# A nanobody against an HTH crp-type domain-containing protein

The target is an HTH crp-type domain-containing protein from Pseudomonadota.

Target sequence: MTSTITSLPGKNQLLAAMASAEWQQLEPDLMWEELRAGAVLHQVGTEVRHVYFPATATVSLVSSLEDGASSEVAVVGNEGMVGVCAFMGDTTALCEAIVQRPGMAYRMSTQAVLHHTRRSPAFMQKLLSYTQALFTHMAQSSACNRHHALDQQLCRWLLQHLDRQDSADMQITQERIASLLGVRREGVTNGALKLQKAGVIDYHRGHISILDREALESRTCECYSVVRRAYDKLACDHGISRHHPYRDIGHGQPALAGARRLLTA

Starting nanobody, numbered sequentially along the chain: QWQLVESGGGLVQAGGSLRLSCTASGFTVEDNVMGWYRQTAGNEREWVAFILRDGTADYADSVKGRFTISRDNAKNTVYLQMNSLKPEDTAVYYCATIDRSRGGKMSWGQGTPVTVSS

All structures and binding outcomes here are computed predictions, not experimental measurements.

## The CDR2 and CDR3 loops

The first step combines Arg53→Gln and Met106→Phe in the binder, and the predicted verdict is greatly reduced binding. Arg53 holds target Glu34 through a backbone hydrogen bond and a salt bridge, while Met106 rests on target Trp32. Glutamine lacks the charge and phenylalanine is bulkier and stiffer, but the variant has no reliable pose to show which matters.

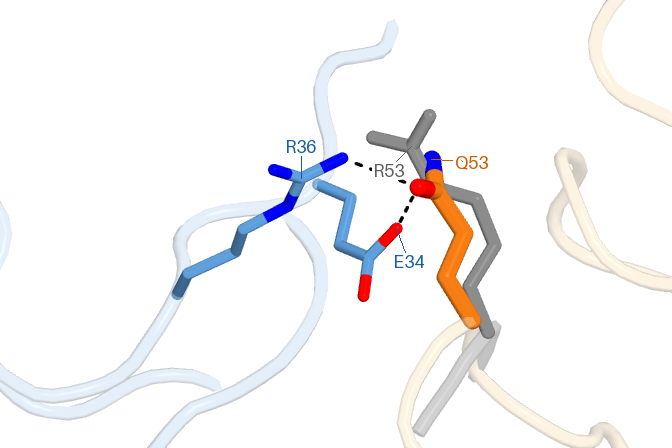
Arg53→Gln beside target Glu34 and Arg36, with the old side chain gray, the new one orange and target residues blue. Each close-up shows one of several predicted models, with close polar atoms joined by dashes; a bond that most other predictions lack is treated as absent in the text.

If Leu52→Ile with Lys105→Glu is tested, it should come out far behind the running best, still the starting design. Leu52 lies against target Glu34, Pro102, Gly103 and Met104. Lys105 forms a salt bridge with target Glu27 and hydrogen-bonds to the backbone of Glu27, Pro28 and Leu30. Glutamate probably suits those oxygens poorly, though isoleucine's different branching may also contribute.

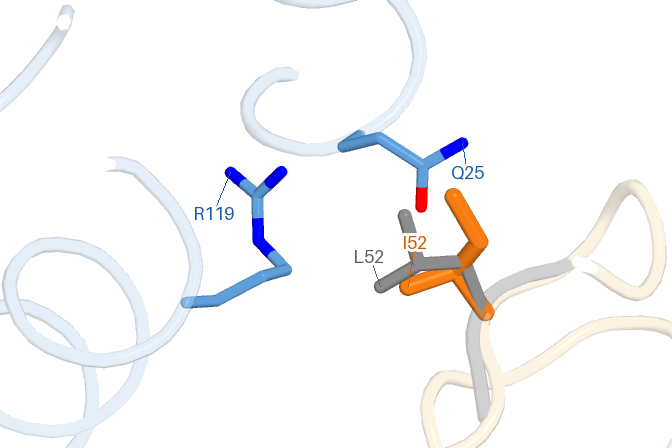
Leu52→Ile with target Gln25 and Arg119, the old binder overlaid on the new pose.

The computed outcome for Ala57→Thr with Gly104→Ser is a large loss. Ala57 has no lasting contact, whereas Gly104 pairs backbone to backbone with target Trp32. Serine could in principle keep that bond, so the contacts do not explain the result.

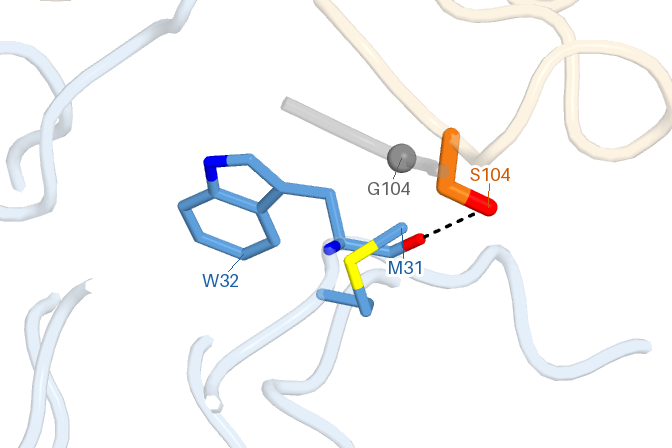
Gly104→Ser with target Met31 and Trp32.

The form carrying Asp99→Arg and Lys105→Arg is predicted to grip the target less tightly. Asp99 makes no steady contact. Arginine keeps the charge at 105, but its broad, flat tip may fit the backbone oxygens around target Glu27 less well than lysine's compact amine. With two changes and an uncertain pose, that remains an inference.

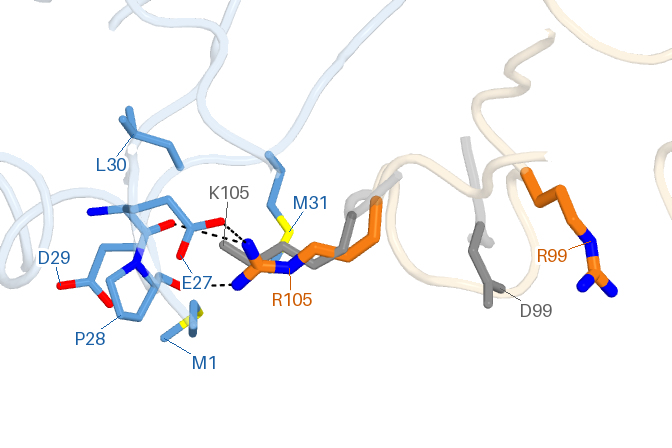
Lys105→Arg and Asp99→Arg with target Met1 and Glu27 through Met31.

## Around target Thr56 and Met104

The modelled verdict on Asp58→Glu is greatly improved binding. Both side chains touch and hydrogen-bond to target Thr56, but the longer glutamate gives up a salt bridge with target Arg101 and no longer sits close to the negative target Asp166. The pose also shifts, giving binder Asp61 a salt bridge with target Lys11 while bringing binder Lys64 near that same positive charge. Relief of repulsion at Asp166, the new seating, or both may outweigh the costs. This design becomes the running best.

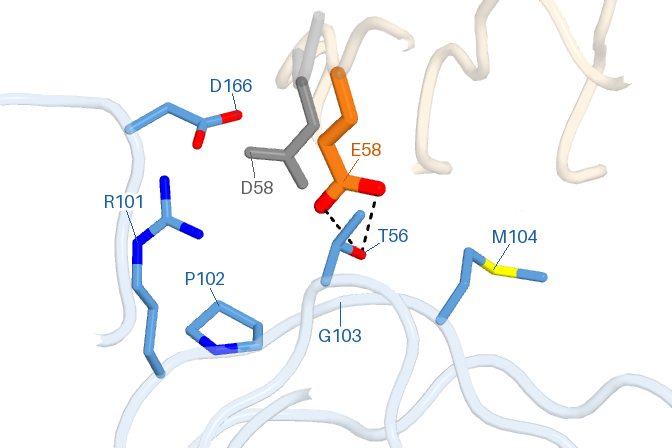
Asp58→Glu with target Thr56, Arg101 through Met104, and Asp166.

Adding Val33→His and Phe50→Val should put the binder far behind the new running best. Val33 touches target Glu34 and Met104, and Phe50 covers target Trp32 and Met104. A larger polar ring at 33 and a smaller side chain at 50 plausibly spoil this largely hydrophobic fit, and no dependable pose emerges.

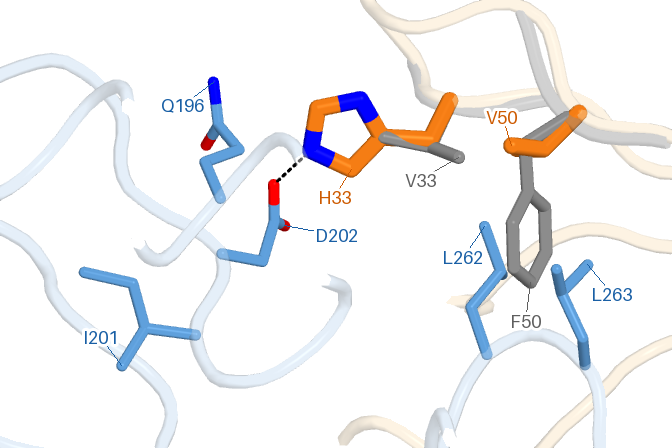
Val33→His and Phe50→Val with target Gln196, Ile201, Asp202, Leu262 and Leu263, the old binder overlaid on the new pose.

For Val33→His with Arg53→His, the predicted outcome against the running best is a large loss. Both original residues meet target Glu34, and histidine offers neither valine's compactness nor arginine's dependable charge. Val33→His recurs from the previous step, which makes it a suspect without isolating it.

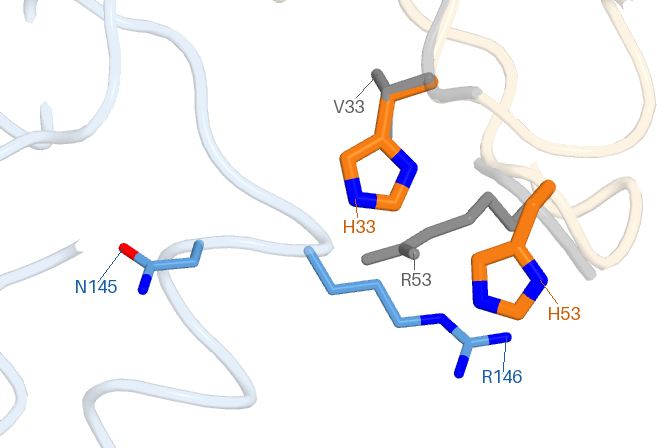
Arg53→His and Val33→His with target Asn145 and Arg146, the old binder overlaid on the new pose.

With Glu58→Arg and Gly103→Asp, the binder is expected to grip far less tightly. In the running best, Glu58 bonds to target Thr56, and binder Gly103 makes a backbone hydrogen bond to target Arg107. Arginine reverses the charge at 58 and adds length, while aspartate restricts a flexible backbone. Either could unseat its loop.

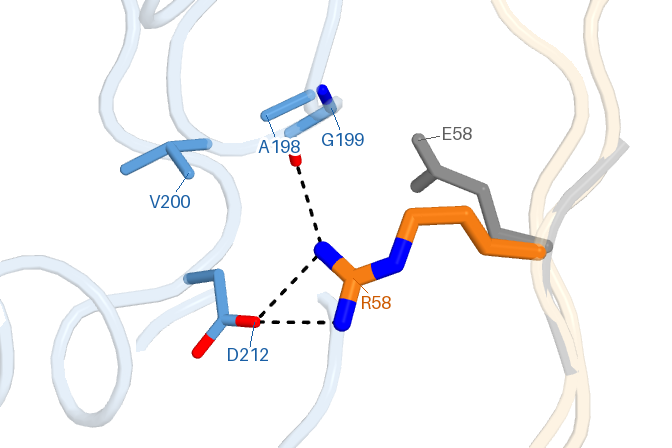
Glu58→Arg with target Ala198, Gly199, Val200 and Asp212, the old binder overlaid on the new pose.

## The target's Trp32 strand and its neighbours

On Phe50→Ile with Arg102→Trp, the computed verdict is much weaker binding. Arg102 only grazes target Met31, whereas Phe50 sits against target Trp32 and Met104. Isoleucine is hydrophobic but has no flat aromatic face, so lost packing seems likely, although the bulky new tryptophan could also interfere.

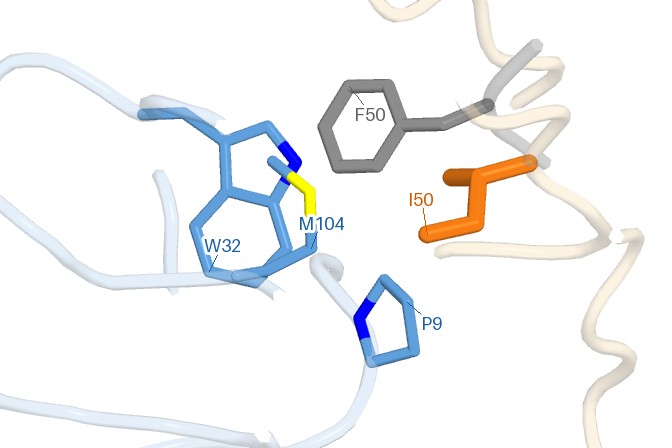
Phe50→Ile with target Pro9, Trp32 and Met104.

If Val33→Lys and Lys105→Phe are tested together, they should trail the running best by a wide margin. The first puts a charge where valine touches target Glu34 and the nonpolar Met104. The second removes the amine that engages target Glu27 and the Leu30 backbone. Both could be mismatches, but the pose is too uncertain to show new contacts.

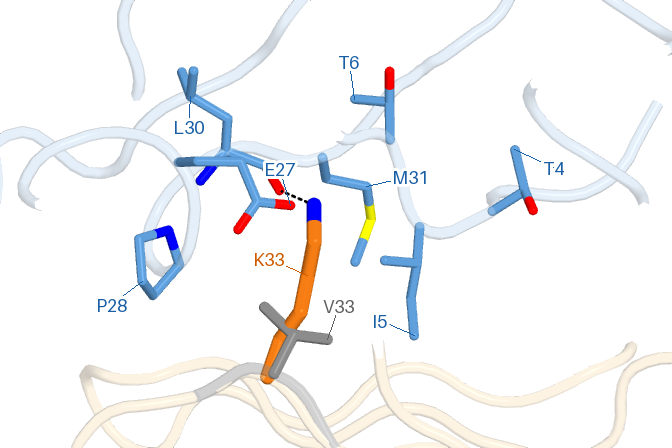
Val33→Lys with target Thr4 through Thr6, Glu27, Pro28, Leu30 and Met31, the old binder overlaid on the new pose.

The modelled outcome for Glu58→Tyr with Ile98→His is a heavy loss. Ile98 shares the target's Trp32 and Met104 surface with binder Phe50, and a polar histidine may be costly to bury there. Tyrosine may also be too bulky to reproduce glutamate's bond to target Thr56.

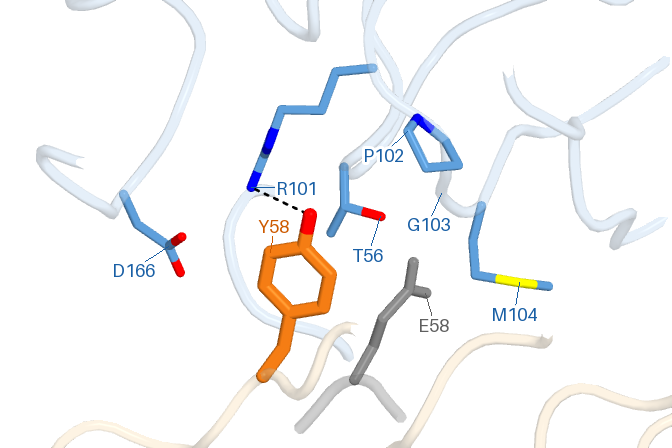
Glu58→Tyr with target Thr56, Arg101 through Met104, and Asp166.

The Val33→Glu, Gly104→Val form is predicted to hold the target far less tightly. Glutamate would bring a like charge up to target Glu34, and branched valine might strain the backbone pairing with target Trp32. Neither idea can be checked, as the binder cannot be placed reliably.

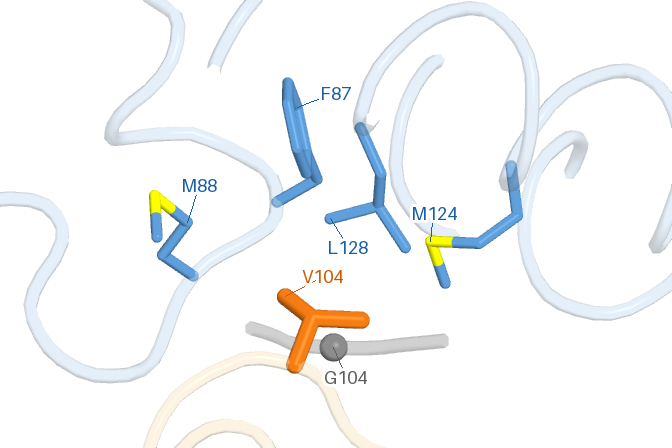
Gly104→Val with target Phe87, Met88, Met124 and Leu128, the old binder overlaid on the new pose.

The predicted verdict on Gly103→Arg with Lys105→Ser is sharply reduced binding. Serine is uncharged and probably too short to replace lysine's bonds to target Glu27 and Leu30. Arginine adds a positive charge where binder Gly103 meets target Arg107, so repulsion may contribute too.

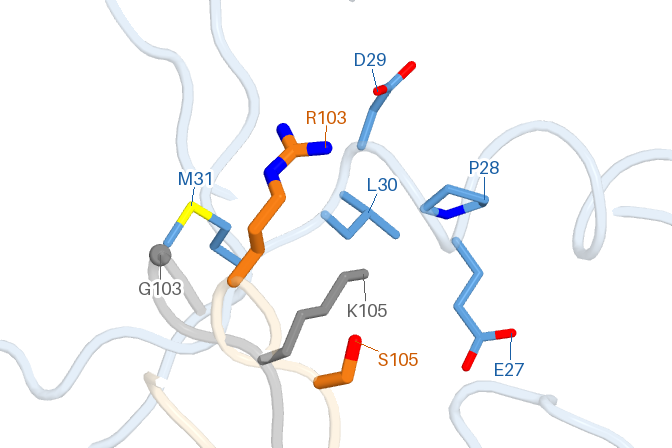
Lys105→Ser and Gly103→Arg with target Glu27 through Met31.

## CDR2 at target Glu34 and Pro102

Arg53→Thr with Glu58→Gln should come out ahead of the running best. Thr53 keeps the packing and backbone bond to target Glu34, trades the salt bridge for a hydrogen bond, and removes a positive charge near target Arg36. Gln58 retains the contacts with target Thr56 and adds a hydrogen bond to the target's Pro102 backbone, which suits an amide's ability to donate.

Elsewhere, binder Trp47 settles onto target Thr56, Leu52 moves from target Glu34 to target Pro102 and Gly103, and Asp61 loses both its bridge to target Lys11 and its proximity to target Asp166. Neither change can take sole credit, and both are carried forward.

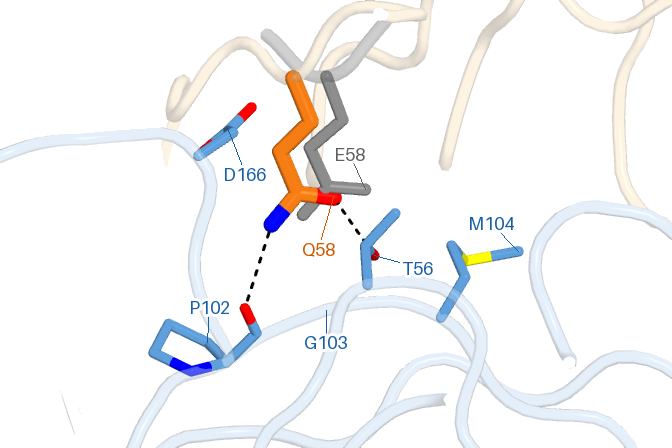
Glu58→Gln with target Thr56, Pro102 through Met104, and Asp166.

Against this running best, the computed outcome for Thr53→Asp is a large loss. Threonine's bonds to target Glu34 disappear and aspartate finds no stable partner. The pose shifts, and binder Val33 also comes off Glu34. Repulsion between the two carboxylates is the natural inference.

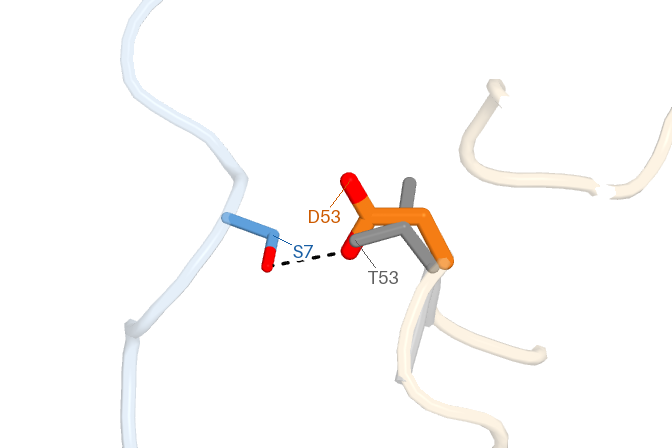
Thr53→Asp with target Ser7, the old binder overlaid on the new pose.

## CDR3 at target Met31

The Gly104→Asn form is predicted to grip about as tightly as the running best. Asparagine keeps the backbone pairing with target Trp32, adds a hydrogen bond to that backbone and leans on target Met31. Binder Lys105 leaves Met31 but gains a bond to the target's Pro28 backbone. Glycine is evidently replaceable here, but the new contacts bring no clear benefit and the change is not kept.

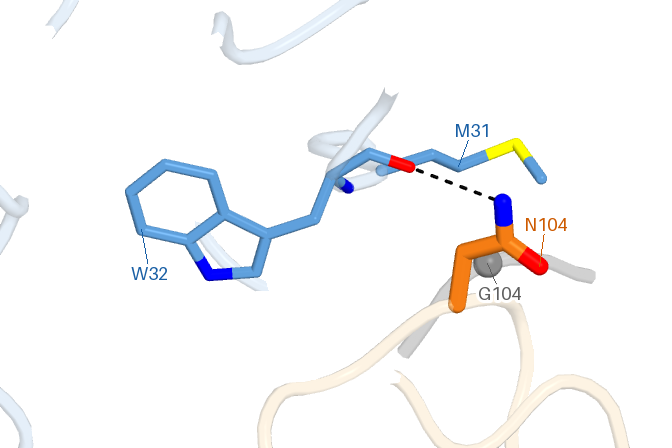
Gly104→Asn with target Met31 and Trp32.

The modelled verdict on Arg102→Lys with Gly104→Asn is essentially unchanged binding. Asn104 behaves as before, again taking over target Met31 from Lys105. Arg102 merely brushes target Ser3 and Met31, and lysine makes no lasting contact, suggesting those touches matter little. Neither change is kept.

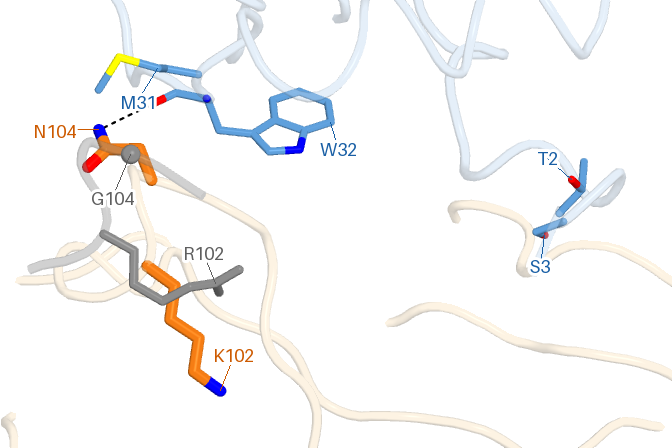
Gly104→Asn and Arg102→Lys with target Thr2, Ser3, Met31 and Trp32.

## The whole interface

The best design overall differs from the start by Arg53→Thr and Asp58→Gln. It has a confidently modelled interface and is predicted to bind far better.

Final sequence: QWQLVESGGGLVQAGGSLRLSCTASGFTVEDNVMGWYRQTAGNEREWVAFILTDGTAQYADSVKGRFTISRDNAKNTVYLQMNSLKPEDTAVYYCATIDRSRGGKMSWGQGTPVTVSS

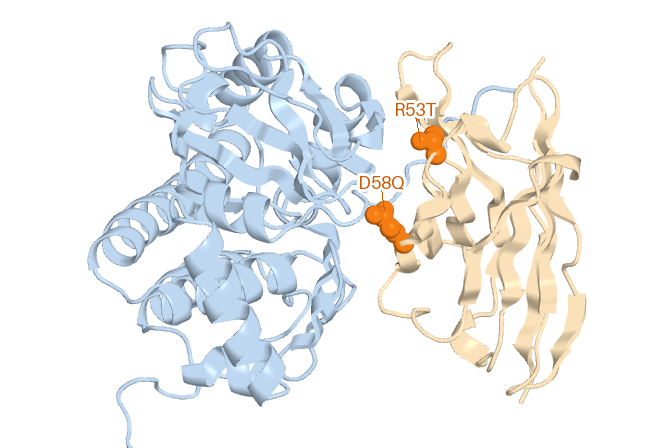
The final complex, with the target pale blue, the binder pale orange, and the changed side chains Thr53 and Gln58 as orange spheres.

The predictions favor hydrophobic cover for the target's Trp32 and Met104 patch, supplied by binder Val33, Phe50, Leu52, Ile98 and Met106. They also favor keeping Lys105, whose amine serves target Glu27 and the nearby backbone. Every step altering these residues lowers predicted binding, though always with a second change present, so their individual importance is inferred. Position 104 pairs with target Trp32 as either glycine or asparagine, and 102 accepts arginine or lysine.

The clearest preferences lie in CDR2, where the predictions favor neutral hydrogen-bonding side chains in combination: threonine at 53 for target Glu34, and glutamine at 58 for target Thr56 and the Pro102 backbone. They argue most directly against aspartate at either position, and more tentatively against putting polar or charged groups on the hydrophobic patch, removing the Phe50 ring, or replacing Lys105.